Student: A glutamate sits among the oily side chains of this site on a Fic/DOC family protein from Eubacteriales. How does our 90-residue minibinder meet it?

Target: MYPWAGKVRSVDIAKSNMFCKVQFIETQADEIFGKLKNDCYLEGLPKEKFAKKAAYYFSEINALHPFREGNGRTQREFIRQLAYQSGYILHFSAISEQEMVQASIDSFVCNYKKMEALFIKIIKER

Starting binder: MERLWLTLLILRAKLKEAKELKERGDERHPSAINYIKKAAKALKRALKKFKKDNDGGDDDDDDRDDLEELEKMVPMVEAMLRELEEMQRQ

Folding the sequences together gives this model.
Amino acid sequence: MYPWAGKVRSVDIAKSNMFCKVQFIETQADEIFGKLKNDCYLEGLPKEKFAKKAAYYFSEINALHPFREGNGRTQREFIRQLAYQSGYILHFSAISEQEMVQASIDSFVCNYKKMEALFIKIIKER
Amino acid sequence: MERLWLTLLILRAKLKEAKELKERGDERHPSAINYIKKAAKALKRALKKFKKDNDGGDDDDDDRDDLEELEKMVPMVEAMLRELEEMQRQ
């Protein structure tokens, strides 16, 4: 009898909370990045449409790790690179801390209007 | 503290599903909304209790980081409850 059939179950039970969290986050991330791939990484979009889509993907990624590294620096870097490849600059420094917090709270409940408005305000052509 | 975050993330995923059910007119959306609302109220109570139980210490850096995360979670749970109330009014 191979150990992976029985022993893996025993270990999973002992660490069930941690495994559930990791698997759930990975599944959610796979869905977000899969959707982004199907959106062709936002290539070829006009500036306003790019800003709205970028706000959506930023919000979804941010929702998985909202406070892990203070104000989402990694999430901002990822979206900034995506914008750069499409010919845009995102000036996140023009967003106040309070504006970002409020927009993030709204987008956590899938109301993206504030985040979209912020991205439209800060996006410029490269 | 990780367990409370996991619960909040699961409720967000369920909220997205409930919004989709409501948008397409699926009759399951009222009970889905009520379930999430019940769970979010319980989560809010758990967060407030955890904050109260830890307010008397201020202390090492790990405990401060946990309390800071709790402070950020409460507004998100409150926003979720407001969103669910709004969905029920429509």
């Amino acid at each position: 009898m191979y150990p992976w059939a029985g022993k893996v179950r025993s270990v999973d039970i002992a660490k069930s909370n941690m495994f559930c969290k990791v698997q759930f986050i990975e599944t959610q991330a796979d869905e977000i990045f899969g959707k982004l791939k199907n959106d062709c990484y936002l290539e070829g979009l006009p500036k306003e449409k790019f800003a709205k889509k970028a706000a959506y993907y930023f919000s979804e990624i941010n929702a998985l790790h909202p406070f892990r590294e203070g104000n989402g620096r990694t999430q901002r870097e990822f979206i900034r690179q995506l914008a750069y490849q499409s010919g845009y600059i995102l000036h996140f420094s023009a967003i106040s801390e309070q504006e970002m917090v409020q927009a993030s709270i709204d987008s956590f409940v899938c109301n993206y209007k504030k985040m979209e408005a912020l991205f439209i305000k800060i996006i410029k052509e490269r | 503290m990780e367990r409370l975050w996991l619960t909040l993330l699961i409720l967000r995923a369920k909220l997205k599903e409930a919004k989709e059910l409501k948008e397409r007119g699926d009759e399951r959306h009222p009970s889905a909304i009520n379930y999430i609302k019940k769970a979010a109220k319980a989560l809010k109570r758990a967060l407030k209790k955890f904050k109260k139980d830890n307010d008397g210490g201020d202390d090492d850096d790990d405990d401060r980081d946990d309390l800071e995360e709790l402070e950020k979670m409460v507004p998100m749970v409150e926003a979720m409850l407001r969103e669910l109330e709004e969905m029920q009014r429509q």

Tutor: All structures and binding outcomes here are computed, not measured. The glutamate is target E60, paired with R12 and K16 on binder helix 1. R12 also touches target A63 and hydrogen-bonds to the S107 and F108 backbone. Binder L6, L9 and I10 cover target F24, while helix 3 meets target F67, F108 and V109.

Student: What do L15I and K16Y, on helix 1, do to the interaction?

Tutor: They loosen it greatly in the prediction. Tyrosine keeps target C110 but cannot form lysine's salt bridge to E60, and isoleucine only grazes target V109, where leucine rested. Either loss could matter.

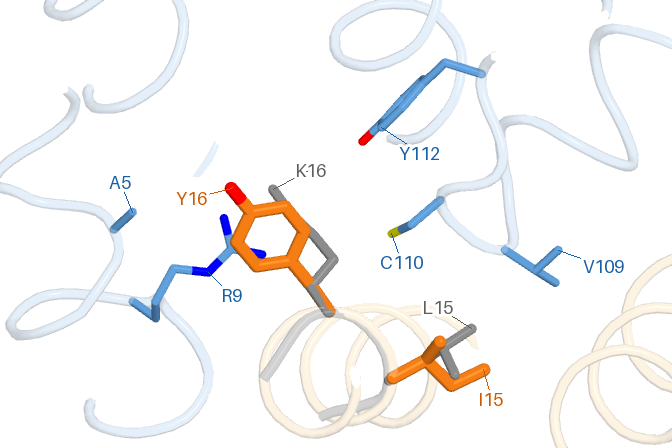
K16Y and L15I near target V109, C110 and Y112, with old side chains gray, new ones orange and the target blue. In every panel, a dashed line is a polar contact in that particular model; the description keeps to bonds found in a majority of the models.

Student: Should R12N with M80A bind worse than the parent sequence, our best so far?

Tutor: Yes, far worse by prediction. The binder sits differently, and neither new residue holds a steady contact. Asparagine is neutral and probably too short to replace arginine at target E60.

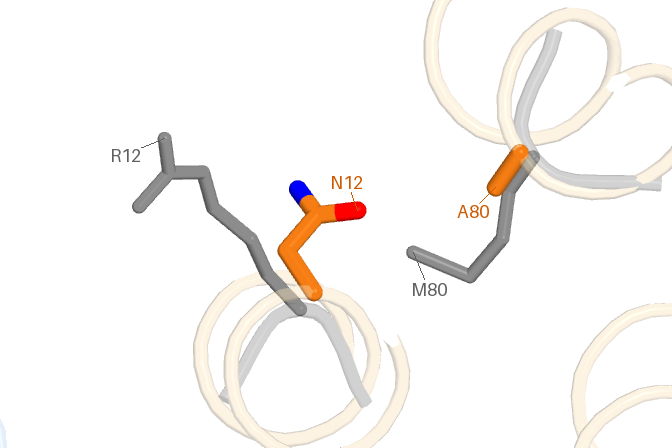
R12N and M80A, with the old binder laid onto the new pose.

Student: Is L9M with E69L, P75F and M76G, the last three on helix 3, a downgrade?

Tutor: Yes, a predicted downgrade. Binder L69 and F75 gain contact with target F67 and I105, but M9 loses target I25 and G76 has no side chain to cover F108. The losses seem to outweigh the gains.

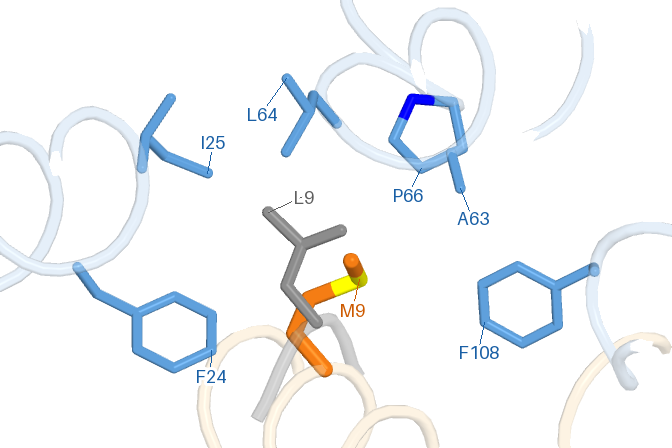
L9M among target F24, I25, P66 and F108.

Student: What happens with L6I, I10L, R12Y and L15I?

Tutor: Predicted binding weakens sharply, with no reliable placement of the binder. Three edits merely reshape oily side chains, so I suspect R12Y, which removes a charge facing target E60.

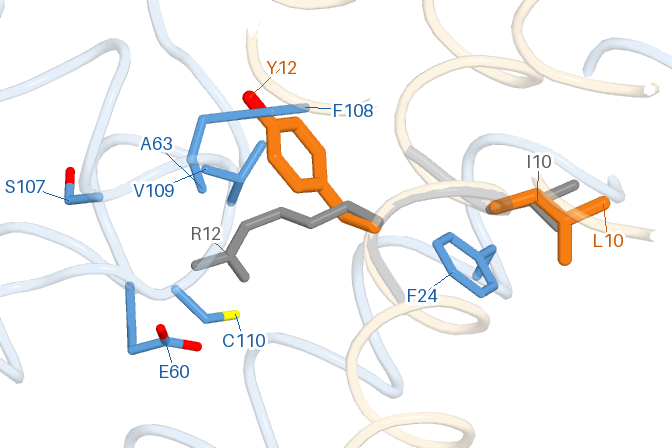
R12Y and I10L on the parent's pose, near target F24, E60 and F108.

Student: Would E2K, L8T, R12L and K72L bind worse?

Tutor: Much worse, the prediction says, and the pose is uncertain. Leucine cannot supply R12's hydrogen bonds, and threonine offers target F108 less oily surface than L8 does.

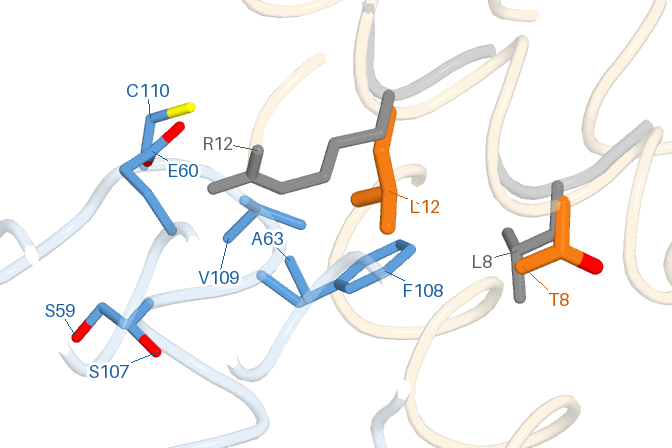
R12L and L8T on the parent's pose, near target E60, S107 and F108.

Student: Is L6M with L9F, R12L and L15Q a step down?

Tutor: A large predicted step down, again without a dependable pose. The arginine goes, and the leucines against target F24 and V109 change too, so the blame cannot be divided.

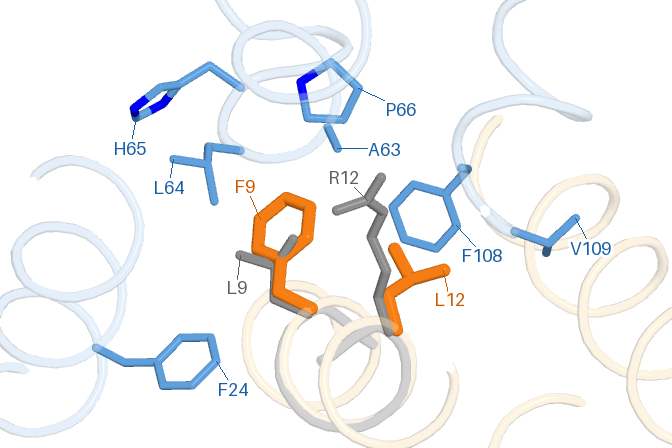
L9F and R12L on the parent's pose, near target F24, A63 and F108.

Student: How do R12F, K19R, A79M and E83Y affect the interaction?

Tutor: They are predicted to loosen it severely, leaving the placement unresolved. Phenylalanine cannot pair with target E60, and the other edits add bulk around target V109.

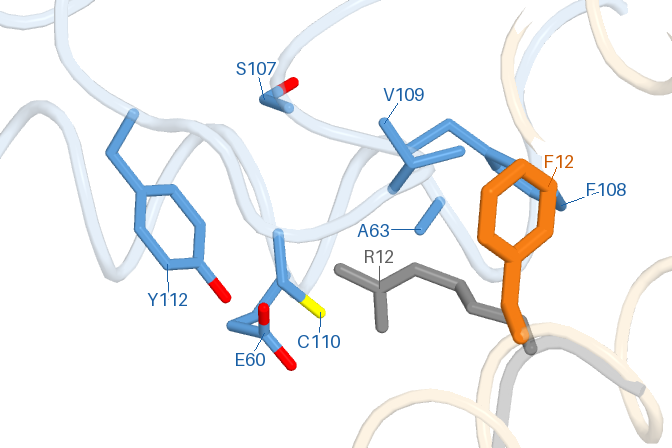
R12F on the parent's pose, near target E60, A63 and F108.

Student: Should L9W, K19E, M76S and A79G bind worse?

Tutor: Yes, far worse as modelled, with no trustworthy pose even though R12 remains. Tryptophan may crowd the space beside target F24, while serine and glycine strip oily surface from helix 3.

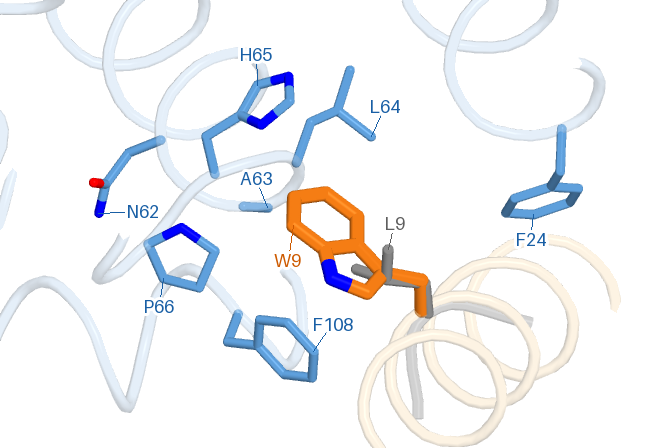
L9W on the parent's pose, near target F24, L64, P66 and F108.

Student: Is K16R with K19R a downgrade?

Tutor: Yes, in the prediction. Binder R16 keeps the salt bridge to target E60 and adds a hydrogen bond to Y112, but both arginines lose the lysines' contact with target C110. Preserving charge is apparently not enough.

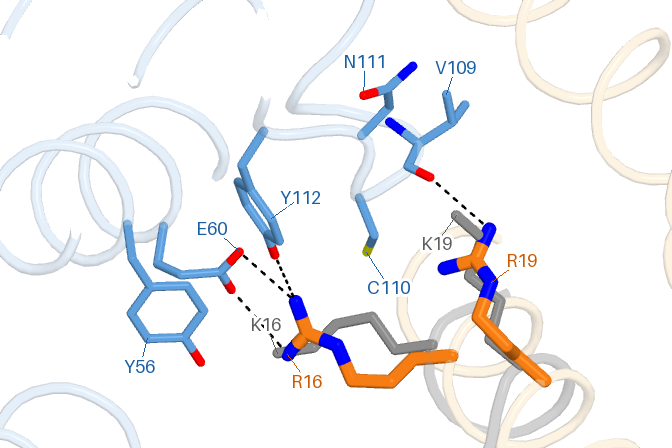
K16R and K19R near target E60, V109, C110 and Y112.

Student: What do M76L and E83N do?

Tutor: They tighten the predicted interaction, so this variant becomes the parent sequence. Leucine keeps target F108 and adds I105, perhaps fitting that oily patch better. Asparagine stays against target V109 without glutamate's charge. Either edit could be responsible.

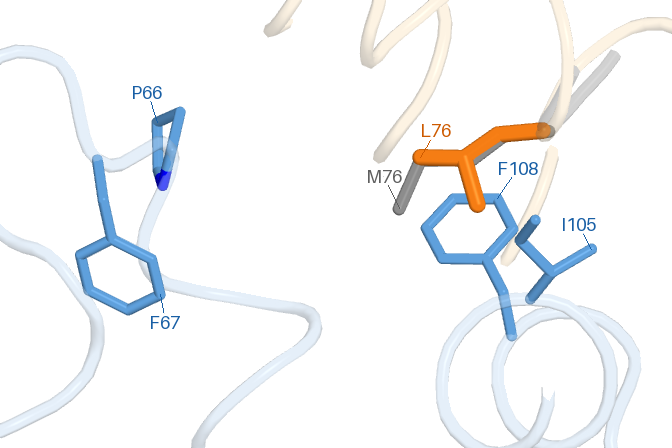
M76L among target P66, F67, I105 and F108.

Student: Would E69G with M80Q bind worse than this parent sequence?

Tutor: Yes, far worse by prediction, with the placement in doubt. The old residues only brush target F67, F108 and V109, so contacts explain little. Glycine might destabilize helix 3.

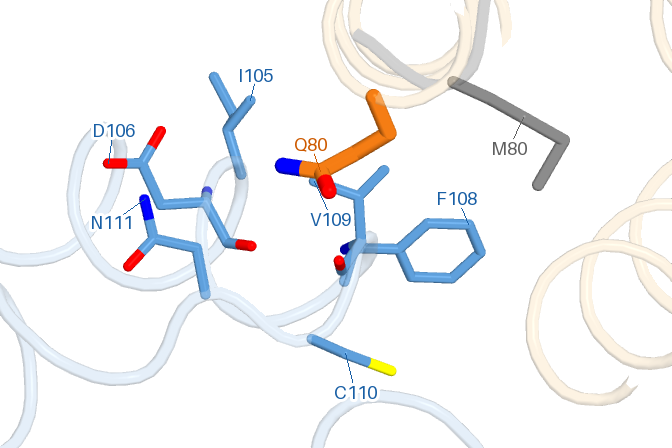
M80Q on the parent's pose, near target I105, F108 and V109.

Student: Does E2M with A79P count as a downgrade?

Tutor: A steep one, as computed. Methionine gains target M18 and proline rests on target I105, yet proline lacks the backbone hydrogen a helix needs and may distort helix 3.

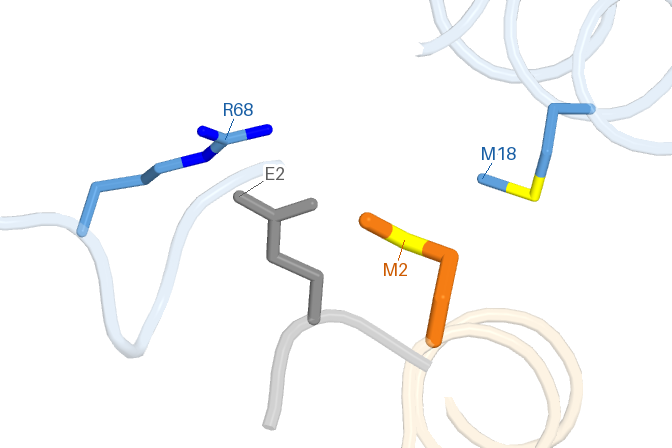
E2M near target M18 and R68.

Student: What do L6Y and N83Y do to binding?

Tutor: They weaken it in the prediction. Binder Y6 keeps target K21 and reaches M18 and I25 but leaves F24, which leucine may suit better. Binder Y83 still meets target V109.

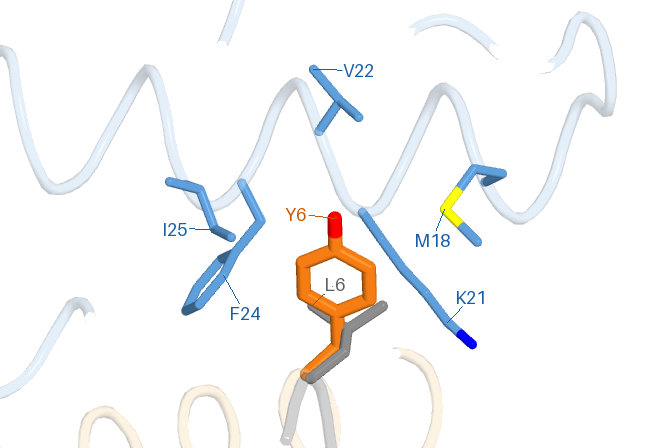
L6Y among target M18, K21, F24 and I25.

Student: Should L9V, K16H, E69Y and N83D bind worse?

Tutor: Yes, the predicted drop is large. The shorter valine trades target F24 for L64, and histidine loses the salt bridge to target E60. Contacts at binder positions 69 and 83 hardly change.

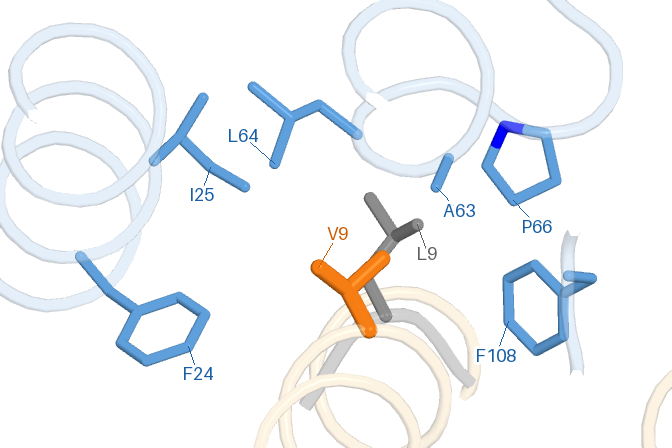
L9V near target F24, I25 and L64.

Student: Is E2D with W5E, K19I and D63T a downgrade?

Tutor: No, a predicted upgrade, and all four edits enter the parent sequence. Binder D2, where glutamate had no steady partner, touches target N17 and M18. E5 meets target F67, whereas tryptophan met P66, and both new acids form salt bridges with target K21. Binder L8 gains target F67, and L9 gains P66 and F67. I19 keeps target C110, while T63 makes no steady contact. Charge pairing plausibly helps, though no edit is isolated.

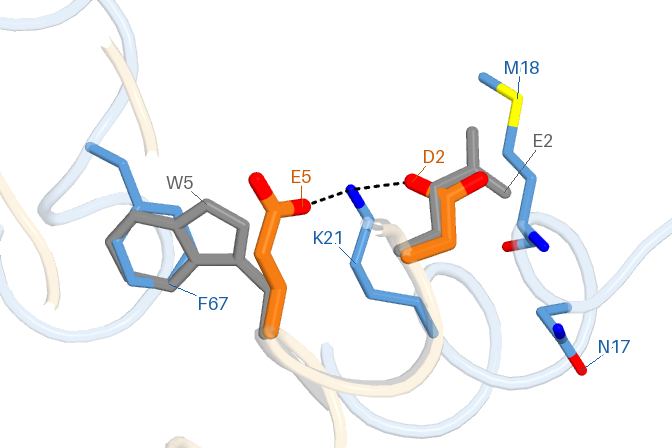
E2D and W5E near target N17, M18, K21 and F67.

Student: What do E5D, L8H, I10V and R12K do?

Tutor: They loosen the predicted interaction greatly, and the pose shifts. The shorter D5 loses target K21 and F67. Lysine keeps the target E60 salt bridge but loses A63 and the hydrogen bond to F108's backbone. H8 and V10 retain their partners, so reach and geometry at positions 5 and 12 may be what is missing.

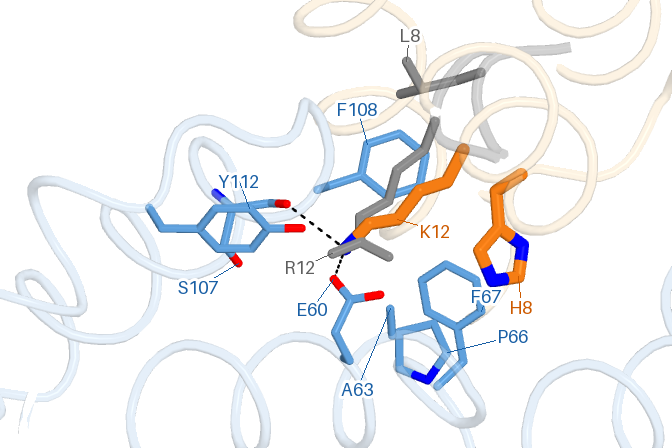
R12K and L8H near target E60, F67, S107 and F108.

Student: Which design comes out best overall?

Tutor: The one carrying E2D, W5E, K19I, D63T, M76L and E83N. It is predicted to bind better than the start, with a confidently modelled interface.

Final binder: MDRLELTLLILRAKLKEAIELKERGDERHPSAINYIKKAAKALKRALKKFKKDNDGGDDDDDTRDDLEELEKMVPLVEAMLRNLEEMQRQ

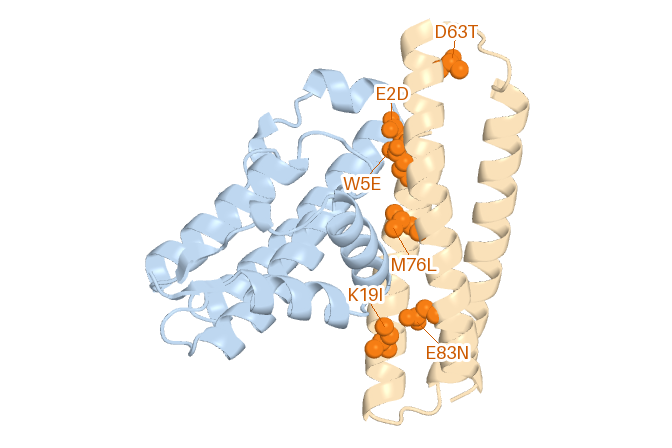
The final complex, with the target pale blue, the binder pale orange and changed side chains as orange spheres.

Student: So what does this target want from a binder?

Tutor: The predictions favor arginine at binder position 12, linking target E60 to the S107 and F108 backbone, with K16 also pairing with E60. Every variant replacing R12 fares far worse, though each carries other edits. They favor acidic D2 and E5 beside target K21, and leucines at 6, 8, 9 and 76 across the oily surface of target F24, I25, P66, F67, I105 and F108. Binder L15, I19 and N83 cover target V109 and C110.

They argue against losing the positive charges at 12 and 16, putting aromatic rings at 6 or 9, or adding glycine or proline to helix 3. Since the edits all come in groups, these preferences remain inferences.